The target is the RNA-binding protein Hfq from the Terrabacteria group.

Target sequence: MARTPTNLQDAVLNQIRKGNIPVTVYLVNGVQLKGVIRAFDNFTVMLEHEGKQLMVYKHAISTVSPMRPVNYLPASANAEQRRPAPAEGPGGG

Starting antibody Fv, numbered sequentially along each chain: VH: QVQLQQSGTELKKPGASVKISCKATGYTFTDYFVEWIKQRPGHGLEWIGEIDPKNGFTNYNENFKGKATFTANTSSNTVYMQLSSLTSEDSAVYYCARTSSSGDIEYWGQGTLVTVSA VL: DIVMTQSQKFMSTSVGDRVSVTCKASQNIFSFLAWYQEKPGQSPKTLIYSASKRHSGVPDRFTGSASGTDFTLTITNVQSEDLAEYFCQQYLTMLETFGGGTKLEIK

Backbone model:
């Protein structure tokens, strides 16, 4: 039976979005887009880049590089608890 | 300390609309999403959607598209939810909530009871 | 949609006991699970986030654990003030979903 797989990509994207963590999105064609993730679905990511909203197709993305660490791993016995969410608050305060 | 203060109890007729307020204090209002949660007896808790107060961007549960509308007023640090075309199915307690930067809910409003009856 | 199931709708226990509230996710949610406590007449309060981490100010008699998609909130040395309904919630996806709740009665 085919099943919808759990998507770690979506977990990481959701944490980046909720945390207002700025990213650099590297496209497969070499273009780099700096911005904030506003929304996403199975196929697209909505990026706010320089005040503009861009719909970026997921399959055109090679790398998403967050500016602050993202806690996407399951908690472990002595892993750092949720890191203090950034040296700066979400949205840069 | 973080506080979410909601508007008071609403008694409405079917077909009316209602607008619930959620005033945030104790943190930078535009730094965090605010979510809305519906609670009916016997139906548990249901996520309605969310708003980013910084820019007004919203995401809705598909079941509430057309029912709920969120807005934010950054001058008053207040988020609003409007429910339209009320029916008895809309009778519930509604909570606003603020998430952490990791996505879990950290703070809950006190709740607003909406009762819809003929 | 990710379905969160709390199969025990009602539980009864006594002060000083140990009780476990269970929650099952319909698919892998990793550690993106929270537990909430709703006392009568009060709004929900966050107890546990990240499956096992206590929220600030929560007594250490509340612990969360996970095995695969099975999640457990354990309350040791139950106190009379623990009379509440307990909800699990997944926040892996943008569409958050909650368990149906478990009402704990203290005798």
């Amino acid at each position: 039976m085919a099943r919808t797989p759990t998507n770690l990509q979506d977990a990481v994207l959701n944490q980046i979005r909720k945390g207002n963590i700025p990213v650099t999105v590297y496209l497969v064609n070499g273009v780099q887009l700096k911005g904030v993730i506003r929304a996403f679905d199975n196929f697209t990511v909505m990026l706010e880049h320089e005040g503009k909203q861009l719909m970026v197709y997921k399959h055109a993305i090679s790398t998403v590089s967050p500016m602050r660490p993202v806690n996407y791993l399951p908690a472990s016995a002595n892993a750092e608890q949720r890191r203090p969410a950034p040296a700066e608050g979400p949205g840069g305060g | 300390q973080v506080q979410l203060q909601q508007s008071g109890t609403e008694l409405k007729k079917p077909g009316a609309s209602v607008k619930i307020s959620c005033k945030a204090t104790g943190y930078t209002f535009t730094d965090y999403f605010v979510e809305w949660i519906k609670q009916r007896p016997g139906h548990g808790l249901e996520w309605i959607g969310e708003i980013d107060p910084k820019n007004g961007f919203t995401n809705y549960n598909e079941n509430f598209k057309g029912k709920a509308t969120f807005t934010a007023n950054t001058s008053s640090n207040t988020v609003y939810m409007q429910l339209s075309s009320l029916t008895s199915e809309d009778s519930a307690v509604y909570y606003c909530a603020r998430t952490s930067s990791s996505g879990d809910i950290e703070y809950w409003g006190q709740g607003t009871l909406v009762t819809v009856s003929a | 949609d990710i379905v969160m199931t709390q199969s025990q709708k009602f539980m009864s226990t006594s002060v000083g006991d140990r009780v476990s509230v269970t929650c099952k996710a319909s698919q892998n949610i990793f550690s993106f699970l929270a537990w909430y406590q709703e006392k009568p007449g009060q709004s929900p309060k966050t107890l546990i986030y990240s499956a096992s981490k206590r929220h600030s100010g929560v007594p250490d008699r509340f612990t969360g654990s996970a095995s695969g998609t099975d999640f457990t909130l354990t309350i040791t040395n139950v106190q009379s003030e623990d009379l509440a309904e307990y909800f699990c919630q997944q926040y892996l996806t943008m569409l958050e979903t909650f368990g149906g709740g478990t009402k704990l009665e203290i005798k």

Every structure and binding outcome here is predicted, and none is measured.

## Round 1

Upon swapping light-chain F to H at position 32, the complex is predicted to form more readily, and this variant becomes the running best. The starting design has no reliable placement on Hfq, whereas H32 rests against target Q15 and hydrogen-bonds to it and to the target N71 backbone. Histidine probably suits this polar site by adding hydrogen bonding to a flat ring.

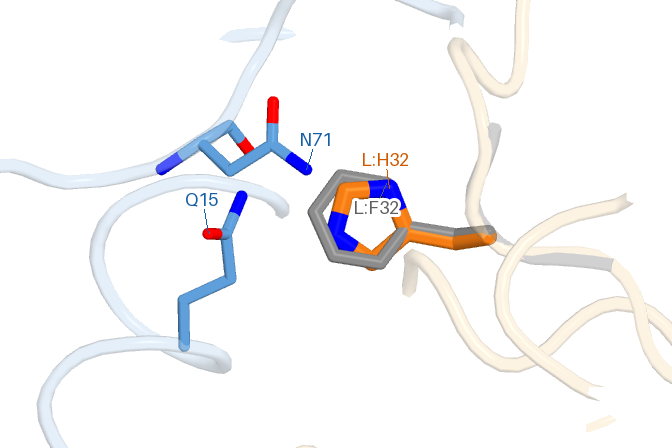
Light-chain F to H at position 32 beside target Q15 and N71, with the old binder overlaid on the new pose (old side chain gray, new orange, target blue). Dashes in these pictures mark polar contacts in a single prediction; the text follows the consensus of the predictions, so the two can differ.

## Round 2

For heavy-chain E to R at position 50, with light-chain F to Y at 30 and S to N at 31, the prediction is far worse binding. No dependable pose remains. In the running best, heavy-chain E50 forms salt bridges with target R17 and K18, so arginine may introduce repulsion, although the three swaps cannot be separated.

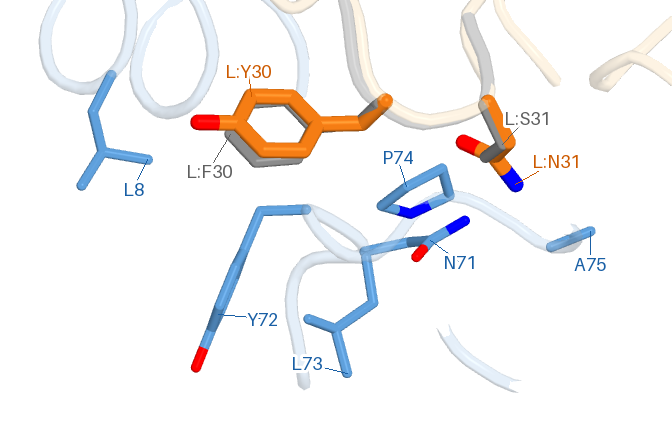
Light-chain F to Y at 30 and S to N at 31, overlaid on the earlier pose near target L8 and N71 to A75.

## Round 3

The variant with F to L at both heavy-chain position 57 and light-chain position 30 is expected to bind more strongly, and both swaps are kept. Each leucine touches less: heavy-chain L57 only grazes target R38 and A39, and light-chain L30 keeps target Y72 but releases L8 and L73. Light-chain S31, however, gains a backbone hydrogen bond with target L73, perhaps because its loop can settle closer.

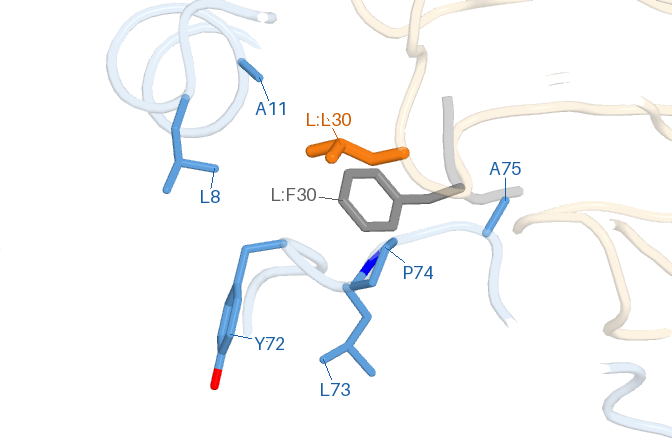
Light-chain F to L at position 30, near target L8, Y72 and L73.

## Round 4

With heavy-chain E to S at position 50 and light-chain Y to V at 91 in place, modelled binding is far worse, and the pose becomes uncertain. Light-chain Y91 only brushes target N14 beforehand, so losing the heavy-chain E50 salt bridges to target R17 and K18 is the likelier cause.

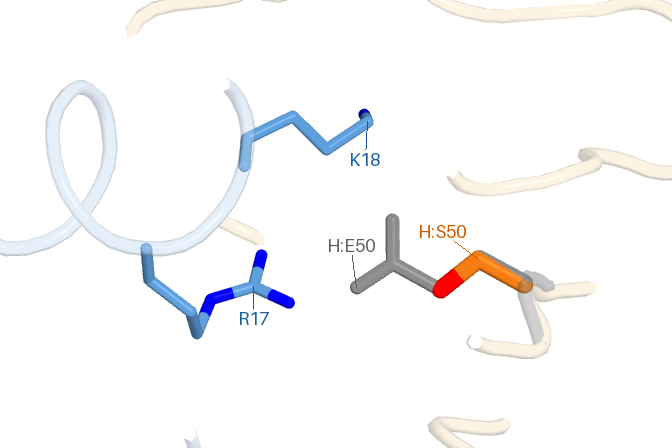
Heavy-chain E to S at position 50, overlaid on the earlier pose beside target R17 and K18.

## Round 5

Upon swapping heavy-chain L to F at position 57 and light-chain L to P at 30, the complex is predicted to form far less readily, with no convincing arrangement. Heavy-chain F57 is tolerated in round 1, which directs suspicion to proline. It replaces a leucine lying against target Y72 and may distort the backbone that pairs with target L73.

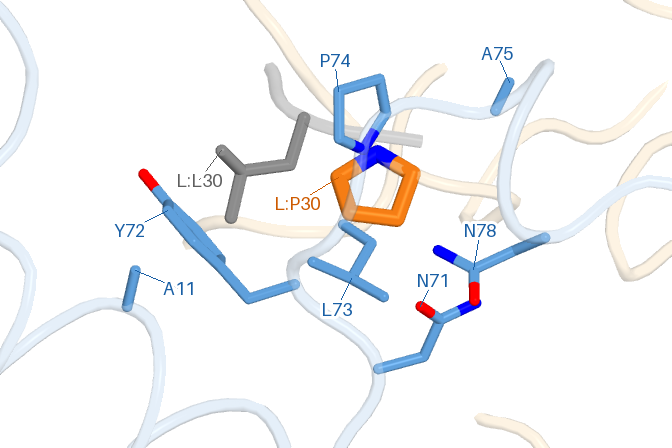
Light-chain L to P at position 30, near target Y72, L73 and P74.

## Round 6

For heavy-chain N to F at position 55 and T to W at 99, the prediction is better binding, and both swaps join the running best. Where N55 skims target R38, F55 lies against target R38, E48 and Q53, while W99 retains threonine's contact with target K18. The rings plausibly cover the hydrocarbon stems of these long side chains. The pose also shifts, adding a salt bridge from heavy-chain K54 to target E48.

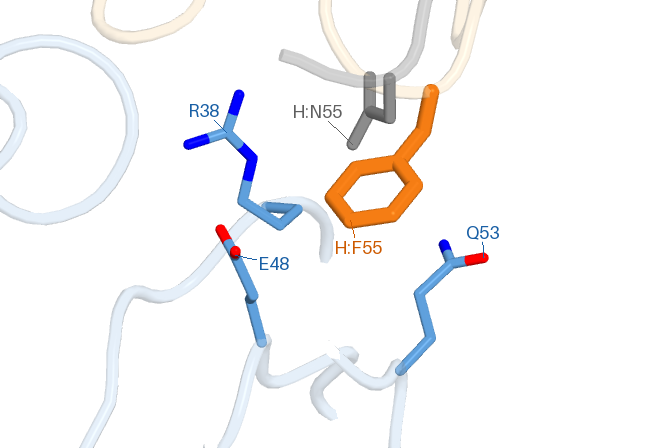
Heavy-chain N to F at position 55, with target R38, E48 and Q53.

## Round 7

The variant with heavy-chain N to Y at position 59 is expected to bind less strongly. N59 lightly touches target R17, but tyrosine finds no lasting partner. The pose moves and light-chain H32 loses its packing against target N71, suggesting that the added bulk disturbs the wider fit.

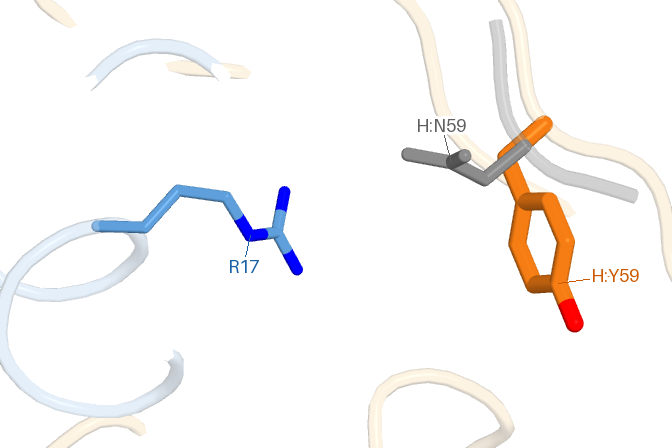
Heavy-chain N to Y at position 59, near target R17.

## Round 8

With heavy-chain D to W at position 52 in place, modelled binding is worse. A salt bridge to target R38 gives way to packing against target R38 and E48, both of which heavy-chain F55 loses. Tryptophan appears to sacrifice a charge pair only to compete with its neighbor.

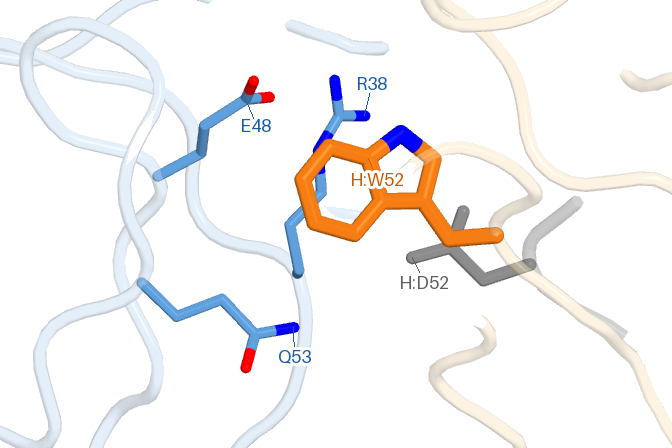
Heavy-chain D to W at position 52, with target R38, E48 and Q53.

## Round 9

Upon swapping light-chain L to T at position 92, the complex is predicted to form more readily, and the swap is retained. The position releases target A11 but keeps its backbone hydrogen bond to target N14. Light-chain N28, S50 and A66 gain contacts with target T6, N71 and A75, respectively, so the smaller residue may let the chain seat better.

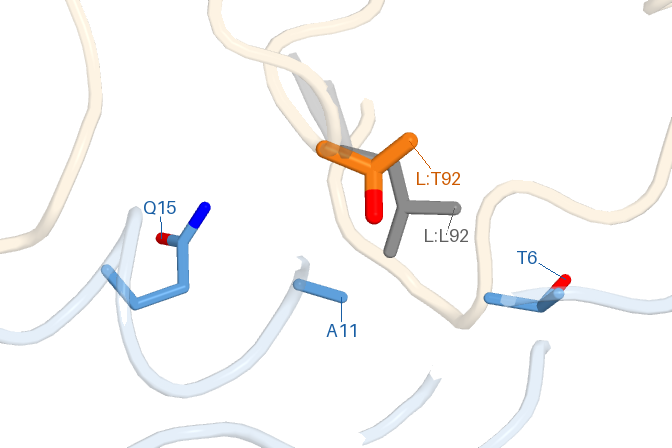
Light-chain L to T at position 92, near target T6, A11 and Q15.

## Round 10

For heavy-chain F to E at position 33 and E to W at 35, with light-chain L to V at 30, the prediction is far worse binding, without a credible pose. The swaps remove a ring against target R17 and K18, eliminate a salt bridge to K18, and shorten a side chain touching target Y72 and P74. Any of these could contribute.

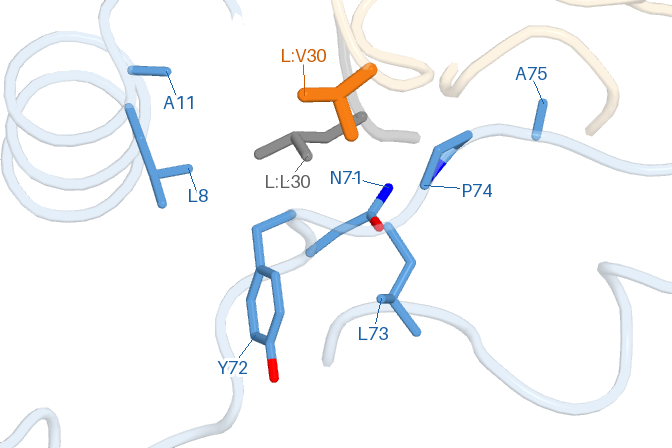
Light-chain L to V at position 30, near target Y72, L73 and P74.

## Round 11

The variant with heavy-chain W to E at position 99 is expected to bind less strongly. Glutamate still lies against target K18 and even adds a salt bridge, but light-chain N28 and M94 lose their packing against target T6 and F40. The charge pair apparently cannot replace the support that tryptophan gives the overall fit.

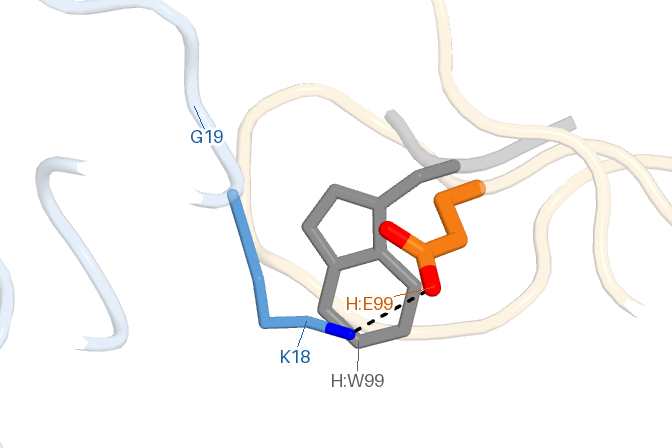
Heavy-chain W to E at position 99, beside target K18 and G19.

## Round 12

With light-chain L to K at position 30 in place, modelled binding is worse. Leucine sits against target Y72 and P74, whereas lysine only skims them and their neighbors, and light-chain N28 loses its hold on target T6. This largely nonpolar patch probably accommodates a flexible, charged side chain poorly.

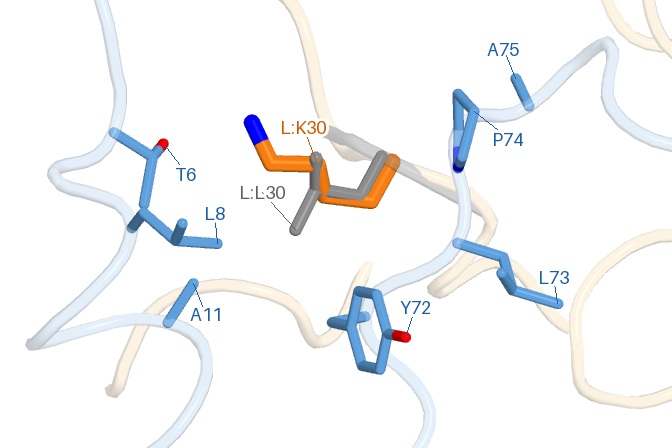
Light-chain L to K at position 30, near target T6, L8 and Y72 to A75.

## Round 13

Upon swapping heavy-chain F to Y at position 33 and L to F at 57, with light-chain S to T at 56, the complex is predicted to form more readily. All three swaps are carried forward. Heavy-chain Y33 keeps target R17, releases K18 and gains a hydrogen bond to the target R38 backbone, presumably through its hydroxyl. Heavy-chain F57 turns glancing contact into packing against target R38, A39 and M46. Light-chain position 56 has no stable contact before or after, making the rings the likelier contributors.

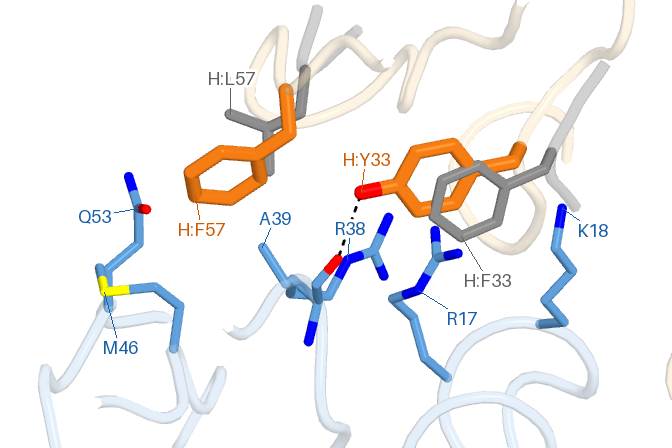
Heavy-chain F to Y at 33 and L to F at 57, with target R17, R38, A39 and M46.

## Round 14

For heavy-chain D to W at position 52 and light-chain S to R at 31, the prediction is far worse binding. The salt bridge to target R38 again disappears, and the pose shifts. Light-chain R31 keeps the backbone pairing with target L73 and adds packing, but lacks serine's other hydrogen bonds to target N71 and L73. Bulk seems a poor substitute for these polar contacts.

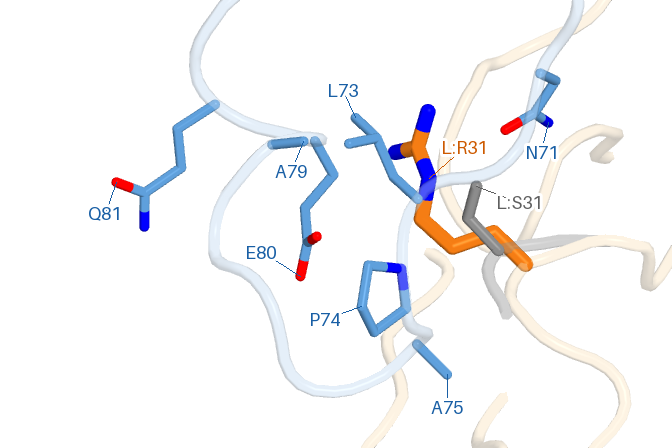
Light-chain S to R at position 31, near target N71, L73, P74 and A75.

## Round 15

The variant with heavy-chain E to Q at position 106 and light-chain M to I at 94 is expected to bind more strongly, and becomes the running best. Heavy-chain position 106 has no persistent partner in either form, and light-chain I94 keeps target F40 while releasing R17. These local contacts do not explain the gain. Elsewhere, heavy-chain S101 and G103 add backbone hydrogen bonds to target R68 and Q15, while some light-chain contacts disappear.

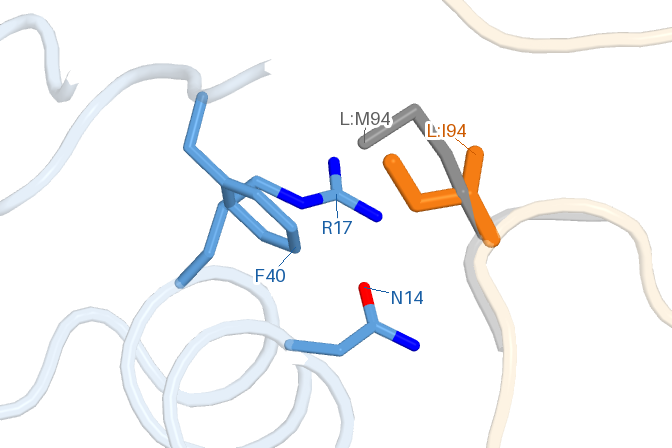
Light-chain M to I at position 94, with target N14, R17 and F40.

## Round 16

With heavy-chain F to S at position 57 and light-chain I to Y at 94 in place, modelled binding is worse. Light-chain Y94 adds hydrogen bonds to target R17 and the F40 backbone, but heavy-chain S57 gives up the ring's contacts with target R38, A39, M46 and Q53. That loss may outweigh the new bonds, although neither swap is tested alone.

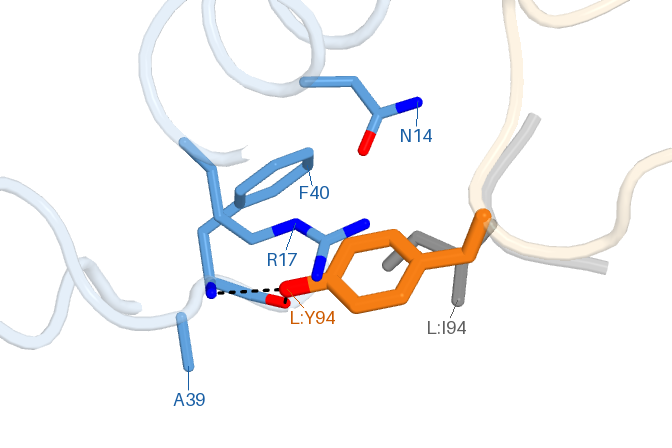
Light-chain I to Y at position 94, with target N14, R17, A39 and F40.

## What the predictions favor

The overall best design comes from round 15 and is predicted to bind far better than the start, with a confidently modelled interface. It carries new heavy-chain residues Y33, F55, W99 and Q106, and new light-chain residues L30, H32, T56, T92 and I94.

Final design: VH: QVQLQQSGTELKKPGASVKISCKATGYTFTDYYVEWIKQRPGHGLEWIGEIDPKFGFTNYNENFKGKATFTANTSSNTVYMQLSSLTSEDSAVYYCARWSSSGDIQYWGQGTLVTVSA VL: DIVMTQSQKFMSTSVGDRVSVTCKASQNILSHLAWYQEKPGQSPKTLIYSASKRHTGVPDRFTGSASGTDFTLTITNVQSEDLAEYFCQQYTTILETFGGGTKLEIK

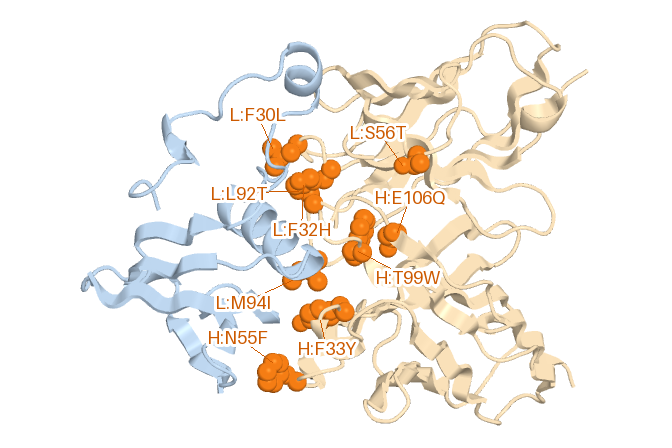
The final complex, with the target pale blue, the binder pale orange and side chains that differ from the start as orange spheres.

On the heavy chain, the predictions favor acids paired with the target's arginines: E50 with target R17, and D52 with target R38. Around these they favor aromatic rings, with Y33 against target R17, W99 against target K18, and F55 and F57 over the surface surrounding target R38.

On the light chain, they favor more compact residues. Nonpolar L30 and I94 meet target Y72 and F40, polar S31 and H32 engage target Q15, N71 and L73, and the small T92 preserves a backbone bond to target N14.

The predictions disfavor variants that remove the acids at heavy-chain 35, 50 or 52, or that place tyrosine at heavy-chain 59, glutamate at heavy-chain 99, serine at heavy-chain 57, or lysine or proline at light-chain 30. Several of these preferences rest on combined swaps and remain tentative. Across the site, a new contact appears useful only when the surrounding fit survives it.